A valine sits exposed on a helix among several arginines, offering a small nonpolar surface in charged surroundings. It marks the site considered here on a tautomerase enzyme from Sanguibacter, and the binder is a nanobody (VHH).

Target sequence: MGQLIVHGRRSQWLDQRTELSDVLHEALVDAWQYPVEKRFQRFVWLDDDDLVAPQRGPRYLVVQVVAFAGRSQPARRELIRQLYVRVCGRFDLPLDDLEIVIIESPRDSWGIRGVSGDELTLGYTVDL

Starting nanobody: QVQLQESGGGLVQAGGSLRLSCAASGFTSDDIYDGWYRQAPGKEREFVAWILTSGPTDYADSVKGRFTISRDNAKNTVYLQMNSLKPEDTAVYYCARTEFTRRLGRRYWGQGTQVTVSS

Structure prediction before any mutation:
Amino acid sequence: MGQLIVHGRRSQWLDQRTELSDVLHEALVDAWQYPVEKRFQRFVWLDDDDLVAPQRGPRYLVVQVVAFAGRSQPARRELIRQLYVRVCGRFDLPLDDLEIVIIESPRDSWGIRGVSGDELTLGYTVDL
Amino acid sequence: QVQLQESGGGLVQAGGSLRLSCAASGFTSDDIYDGWYRQAPGKEREFVAWILTSGPTDYADSVKGRFTISRDNAKNTVYLQMNSLKPEDTAVYYCARTEFTRRLGRRYWGQGTQVTVSS
Repeated sequence: MGQLIVHGRRSQWLDQRTELSDVLHEALVDAWQYPVEKRFQRFVWLDDDDLVAPQRGPRYLVVQVVAFAGRSQPARRELIRQLYVRVCGRFDLPLDDLEIVIIESPRDSWGIRGVSGDELTLGYTVDL
Repeated sequence: QVQLQESGGGLVQAGGSLRLSCAASGFTSDDIYDGWYRQAPGKEREFVAWILTSGPTDYADSVKGRFTISRDNAKNTVYLQMNSLKPEDTAVYYCARTEFTRRLGRRYWGQGTQVTVSS
């Protein structure tokens, strides 16, 4: 499971959401050999006063990747690197304006399609 | 100490071709990613292309099929082959390198090279 939650200013990102969605998904697919059809993303656009980051620029983004536990440190580092390269490269975003958190949870702490995640049969590998 | 130096810009007729080069020096990490950007007068700088260490490339929609990014690791040089040039391609072209070390990631910029496409 790889769910992305993206926070940013509505005034800066609303018109670019579709392109950002594609760029984020490409990073996940390439870094983790993630199934291309499994795109789960939530865009949390905030009014300007609701995002407080005085040492960051107006286009500051936070990307949270909520995933099954079990990927190696090199695999997690690769996703972080690809997110920086692809997002900051595509949108000419300063590196300081992107922050990334990978939030891992054990499979038995997930409910997916009506079952516990430990009961689920996956069509892809997690232990990269 | 680190340096990116673009070359290969100039004046060309519409429909023509140019090849830009970006020579890199002074970098100490092999964990690098290279790209090209451009800025026309009165416009914001925009993405053109990038190349990942692992091989994949990506392009802005406006240049897909006409421009090709490539890298020569032995010469520490990245290239932008520009074919079927249009007046809309007129801009200062910048190369950029993102370098990741154990301590930080940082993007470096070249000084730019002018490309002018006449009708």

All structures and binding outcomes here are computational estimates, and none has been measured. Residues are numbered sequentially along each chain, not by an antibody scheme. Each round makes replacements in the baseline, the best nanobody so far, and is judged against it.

## Round 1: position 33

The replacement p.Tyr33Asp removes a CDR1 ring that rests on the target's Val85. The model suggests that it leaves affinity lower than before. No reliable binding pose emerges, but a short, charged side chain is probably a poor partner for valine. The baseline stays.

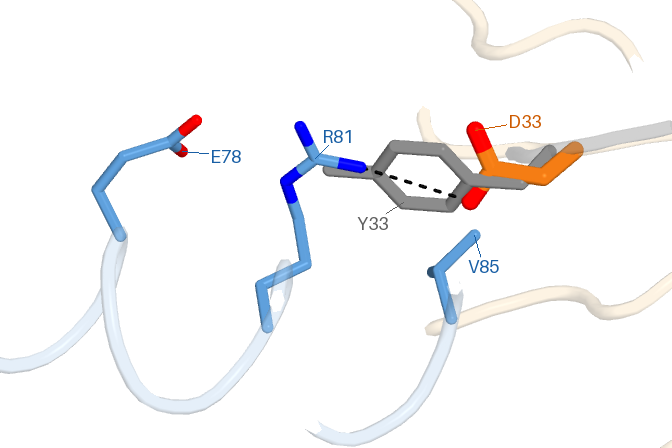
Close-up of p.Tyr33Asp, with the old side chain gray, the new one orange, and target residues Glu78, Arg81 and Val85 blue. In every panel, a dashed line is a polar contact in that particular model; the text goes by what most predictions agree on, which may be fewer bonds.

## Round 2: position 31

In CDR1, p.Asp31Ser replaces an aspartate that lies against the target's Arg81 and forms a salt bridge with it. Following this replacement, predicted binding is greatly reduced. The variant cannot be placed with confidence, plausibly because neutral serine cannot supply the charge pairing. Asp31 is kept.

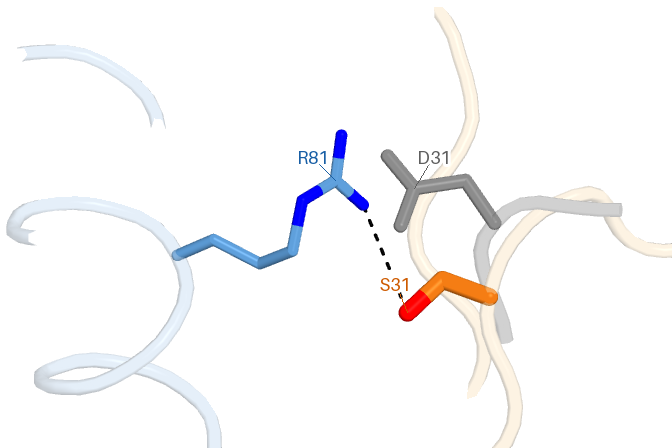
The p.Asp31Ser replacement beside target Arg81.

## Round 3: position 107

In CDR3, p.Arg107Gln changes an arginine that touches target Cys88, hydrogen-bonds to the backbone of Cys88 and Leu93, and pairs with Asp92. For this variant, the computed strength of binding shrinks sharply. Its contacts are uncertain. Glutamine can donate hydrogen bonds, but likely lacks the reach and charge this spot favors. Arg107 stays.

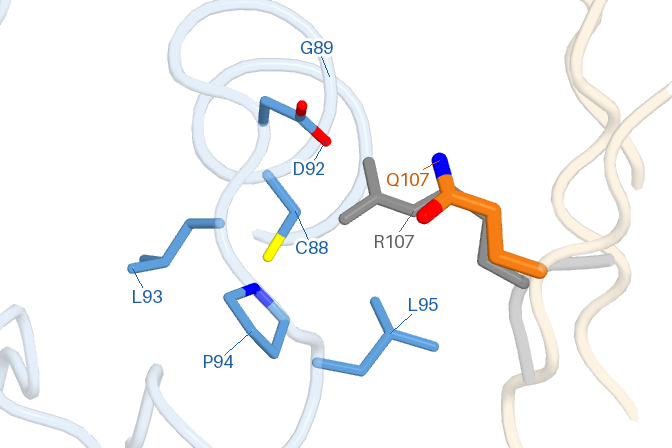
The p.Arg107Gln replacement with target residues including Cys88, Asp92 and Leu93.

## Round 4: position 100

The replacement p.Phe100Tyr adds a hydroxyl to a CDR3 ring nestled against target Arg81, Tyr84 and Val85. What it does to modelled binding is weaken it greatly. No dependable pose results. The hydroxyl may lack room or a hydrogen-bond partner, and the baseline keeps phenylalanine.

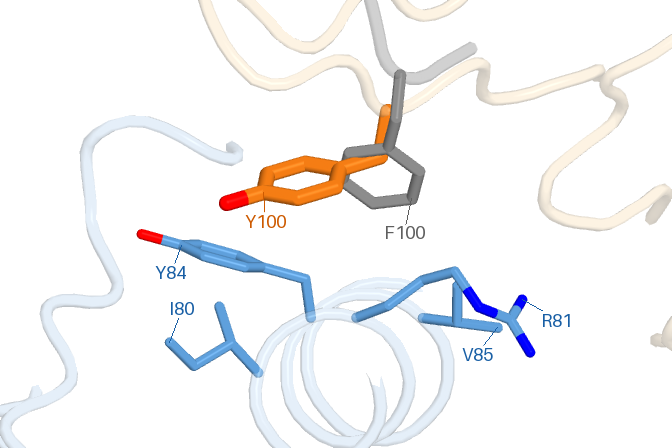
The p.Phe100Tyr replacement among target Ile80, Arg81, Tyr84 and Val85.

## Round 5: positions 50 and 100

The pair p.Trp50Ser + p.Phe100Tyr repeats that ring change and also removes a CDR2 tryptophan lying against target Arg86. In the prediction, this variant looks like a far worse binder than the baseline, and it is dropped. Its placement is uncertain. Since p.Phe100Tyr is already very costly alone, the effect of Ser50 cannot be read separately.

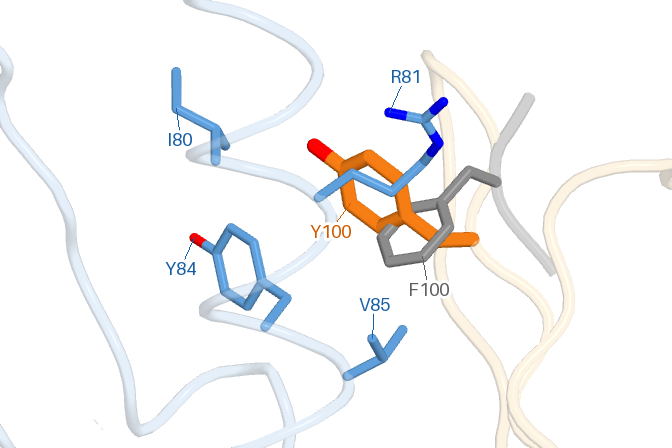
The p.Phe100Tyr half of the pair, with target Ile80, Arg81, Tyr84 and Val85.

## Round 6: positions 33 and 56

The pair p.Tyr33Trp + p.Pro56Lys enlarges the ring on target Val85 and replaces a CDR2 proline that has no consistent target contact. For this binder, the combination is predicted to help binding, and it becomes the baseline.

Trp33 covers target Gly89 as well as Val85. Lys56 forms a salt bridge with target Asp30, though it also approaches the positive Arg86. Broader packing, the new charge pair or the removal of proline could each contribute, and this round does not separate them.

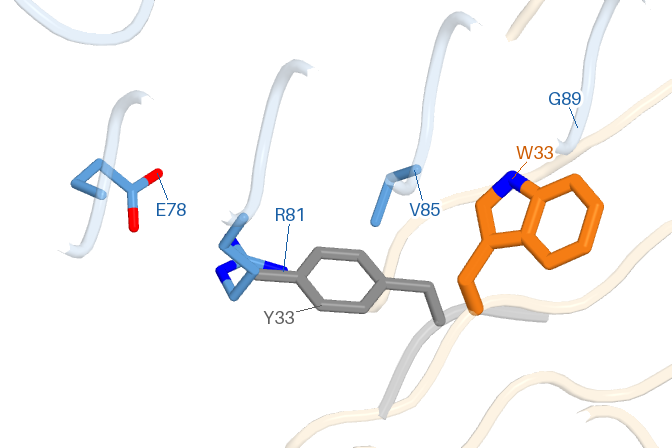
The p.Tyr33Trp replacement with target Glu78, Arg81, Val85 and Gly89.

## Round 7: position 31

On the new baseline, p.Asp31Ser again removes the aspartate paired with target Arg81. The model suggests that it leaves affinity far lower than before. No trustworthy pose is found. The same result in two backgrounds strengthens the inference that this salt bridge anchors the interface, and Asp31 remains.

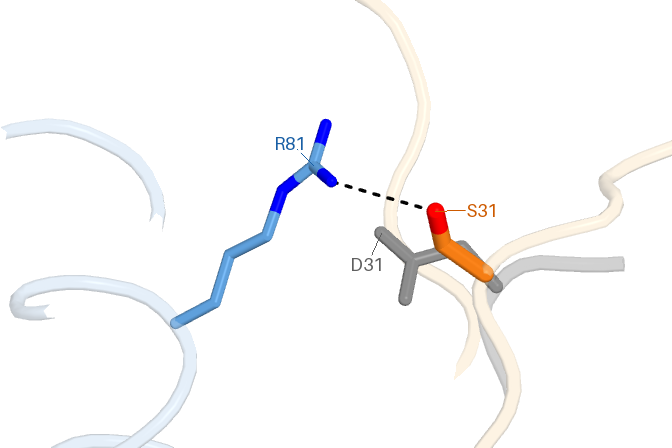
Target Arg81 beside the p.Asp31Ser replacement.

## Round 8: position 56

The replacement p.Lys56Leu removes the lysine that pairs with target Asp30 and sits near Arg86. Following this change, computed binding is enhanced, and Leu56 enters the baseline.

Leucine only grazes target Asp30, Gln82 and Arg86, so new packing explains little. Relief of repulsion from Arg86 may outweigh the lost salt bridge. A charged residue has to be judged against all its neighbors.

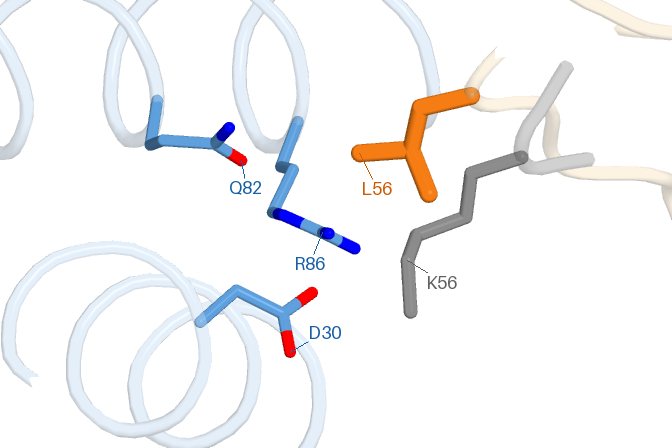
The p.Lys56Leu replacement with target Asp30, Gln82 and Arg86.

## Round 9: positions 52 and 56

The pair p.Leu52Gly + p.Leu56Gly removes two CDR2 side chains, the first resting on target Val85 and the second brushing Asp30, Gln82 and Arg86. For this variant, the expected strength of binding shrinks greatly. Its pose is unresolved. Lost cover over Val85 and a floppier loop are both plausible causes, and both leucines stay.

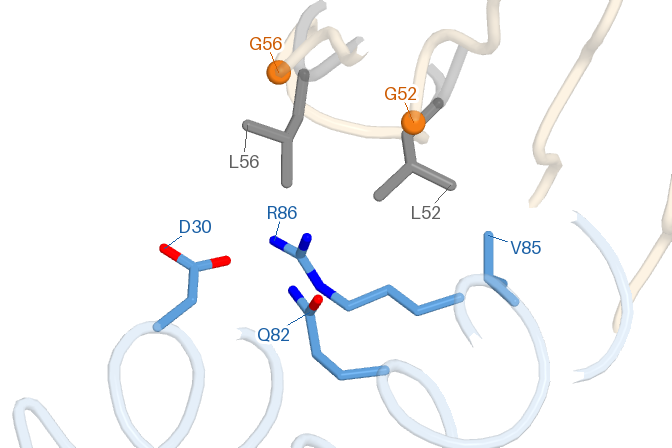
The p.Leu52Gly + p.Leu56Gly pair with target Asp30, Gln82, Val85 and Arg86.

## Round 10: positions 31 and 105

The pair p.Asp31Gln + p.Gly105Val neutralizes the partner of target Arg81 and enlarges a CDR3 glycine in faint contact with target Leu95. What it does to predicted binding is weaken it severely, so neither change is kept. No convincing pose remains. The missing charge could suffice, as the serine variants suggest, which leaves the effect of Val105 unknown.

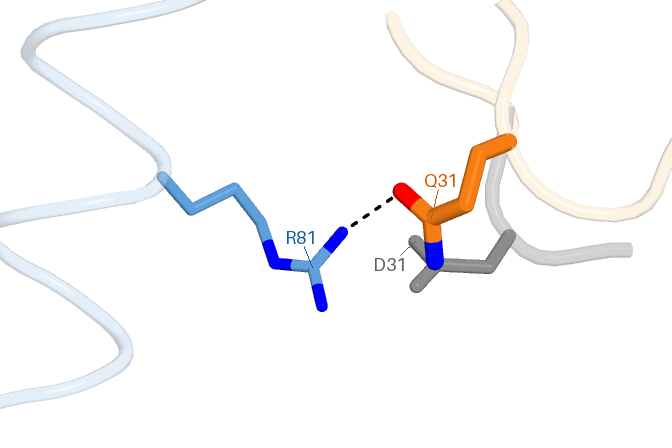
The p.Asp31Gln replacement beside target Arg81.

## Round 11: positions 33 and 104

The pair p.Trp33Tyr + p.Leu104Arg returns the ring over target Val85 and Gly89 to tyrosine and replaces a CDR3 leucine with no lasting target contact. In the model, this variant looks like a better binder than the baseline, and takes its place.

Tyr33 lies on target Val85 and hydrogen-bonds to its backbone, while Arg104 forms a salt bridge with target Asp96. Either interaction may account for the gain, so tyrosine and tryptophan cannot be ranked from this round.

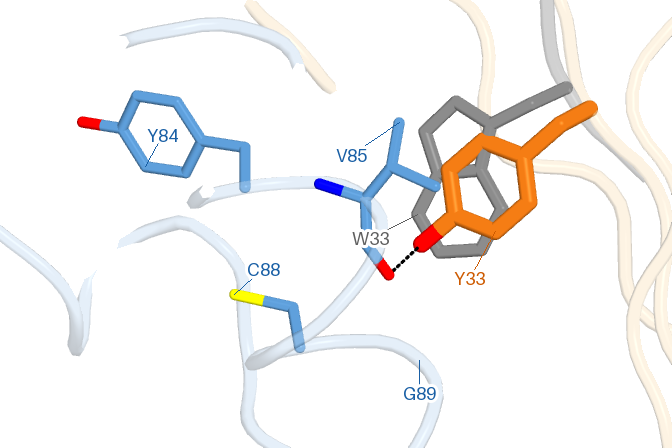
The p.Trp33Tyr replacement with target Tyr84, Val85, Cys88 and Gly89.

## Round 12: positions 58 and 98

The pair p.Asp58Asn + p.Thr98Ala alters a CDR2 aspartate paired with target Arg90 and a CDR3 threonine touching target Leu95. For this binder, the combination is expected to hinder binding greatly, and is set aside. Its contacts cannot be assigned reliably. Asparagine keeps the shape but not the charge, and alanine offers less packing surface, so either loss could matter.

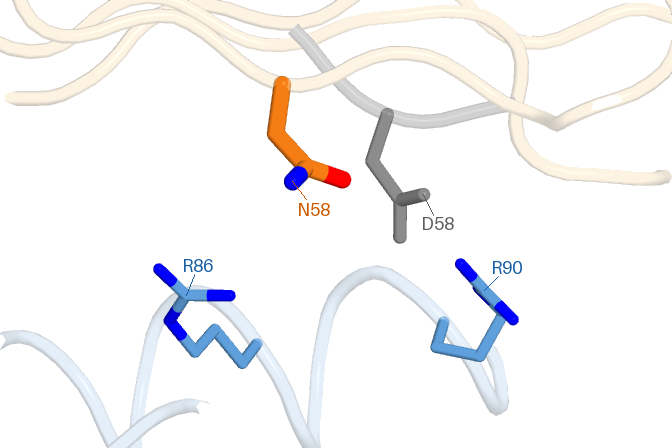
The p.Asp58Asn replacement with target Arg86 and Arg90.

## Round 13: positions 31 and 100

The pair p.Asp31Ile + p.Phe100Val changes both the salt-bridge partner of target Arg81 and the ring lying against it. The model suggests that this leaves affinity far lower than before, and the baseline stands.

Ile31 makes no stable contact, and Val100 scarcely reaches Arg81. Hydrogen bonds also disappear between binder Tyr33 and the target's Val85 backbone, and between the binder's Tyr59 backbone and target Arg90. Releasing Arg81 seems to loosen other parts of the interface.

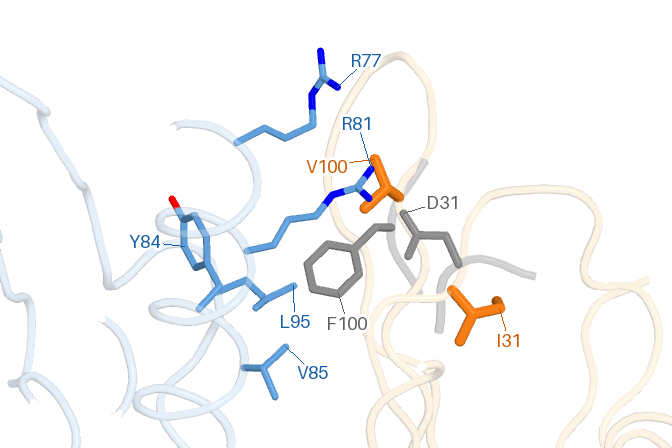
The p.Asp31Ile + p.Phe100Val pair with target residues including Arg81, Tyr84 and Val85.

## Round 14: positions 33 and 50

The pair p.Tyr33Ile + p.Trp50Ile replaces two aromatics: Tyr33, which touches and hydrogen-bonds to target Val85, and Trp50, which now spans Val85, Arg86 and Gly89. Following these replacements, modelled binding is greatly reduced, so both rings stay.

Both isoleucines still touch Val85, but the nanobody shifts. Its Asp58 gains a salt bridge with target Arg86, while its Tyr37, Tyr59 and Thr98 lose contacts with target Asp92, Arg90 and Leu95, respectively. One or both rings probably help set the binding orientation.

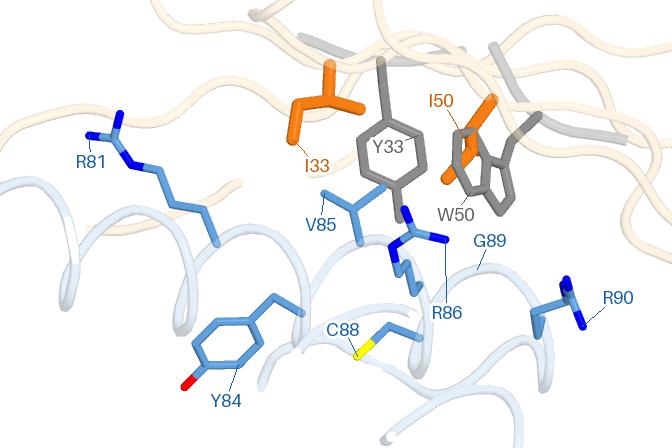
The p.Tyr33Ile + p.Trp50Ile pair with target residues including Val85, Arg86 and Gly89.

## Round 15: positions 54 and 58

In CDR2, p.Ser54Asn + p.Asp58Tyr changes a serine without a regular target contact and the aspartate paired with target Arg90. For this variant, the predicted strength of binding shrinks steeply, and it is not retained. No pose is well supported. The lost charge at position 58, shared with round 12, is the likeliest cause, although neither round isolates it.

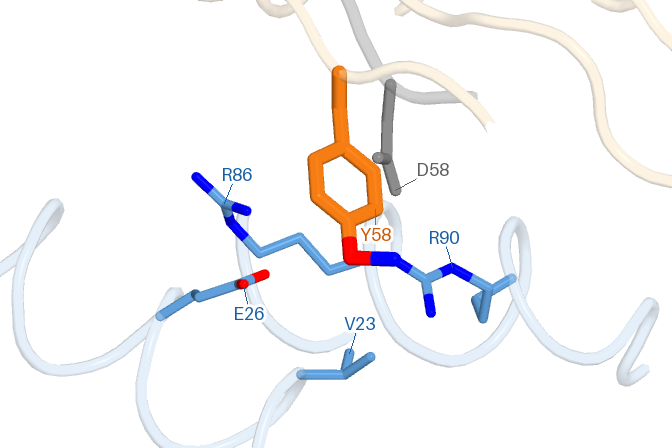
The p.Asp58Tyr replacement with target Val23, Glu26, Arg86 and Arg90.

## What the target favors

The best design is the round 11 variant, which differs from the start by p.Pro56Leu + p.Leu104Arg. It is predicted to bind far better than the start, through a confidently modelled interface.

Final nanobody: QVQLQESGGGLVQAGGSLRLSCAASGFTSDDIYDGWYRQAPGKEREFVAWILTSGLTDYADSVKGRFTISRDNAKNTVYLQMNSLKPEDTAVYYCARTEFTRRRGRRYWGQGTQVTVSS

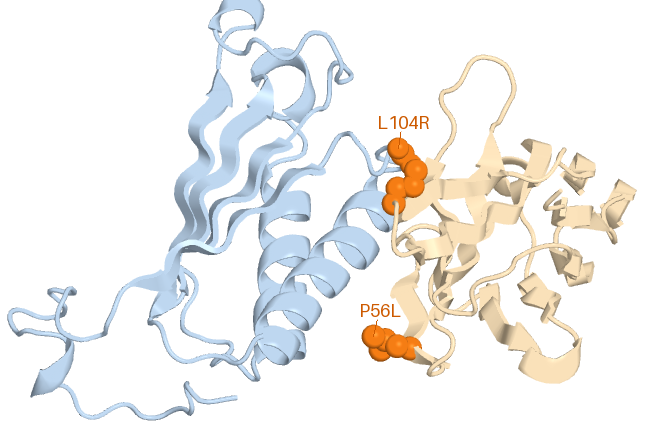
The whole final complex, with the target pale blue, the binder pale orange, and side chains that differ from the start as orange spheres.

The predictions favor a nonpolar center ringed by matched charges. Binder Tyr33, Trp50 and Leu52 cover target Val85, and Phe100 lies against Arg81. Single replacements most clearly support aspartate at binder position 31, phenylalanine at 100 and arginine at 107. They also favor tyrosine over aspartate at 33, and leucine over lysine at 56.

Paired replacements suggest, less firmly, an acid at 58 for target Arg90 and an arginine at 104 for target Asp96. The nanobody framework adds untested contacts around target Gly89, Arg90 and Asp92 through Tyr37, Arg45, Phe47 and Trp109.

The predictions disfavor neutralizing the binder's acids at 31 and 58, adding a hydroxyl to Phe100, stripping the leucines at 52 and 56 to glycine together, or trading both central aromatics for smaller branched side chains.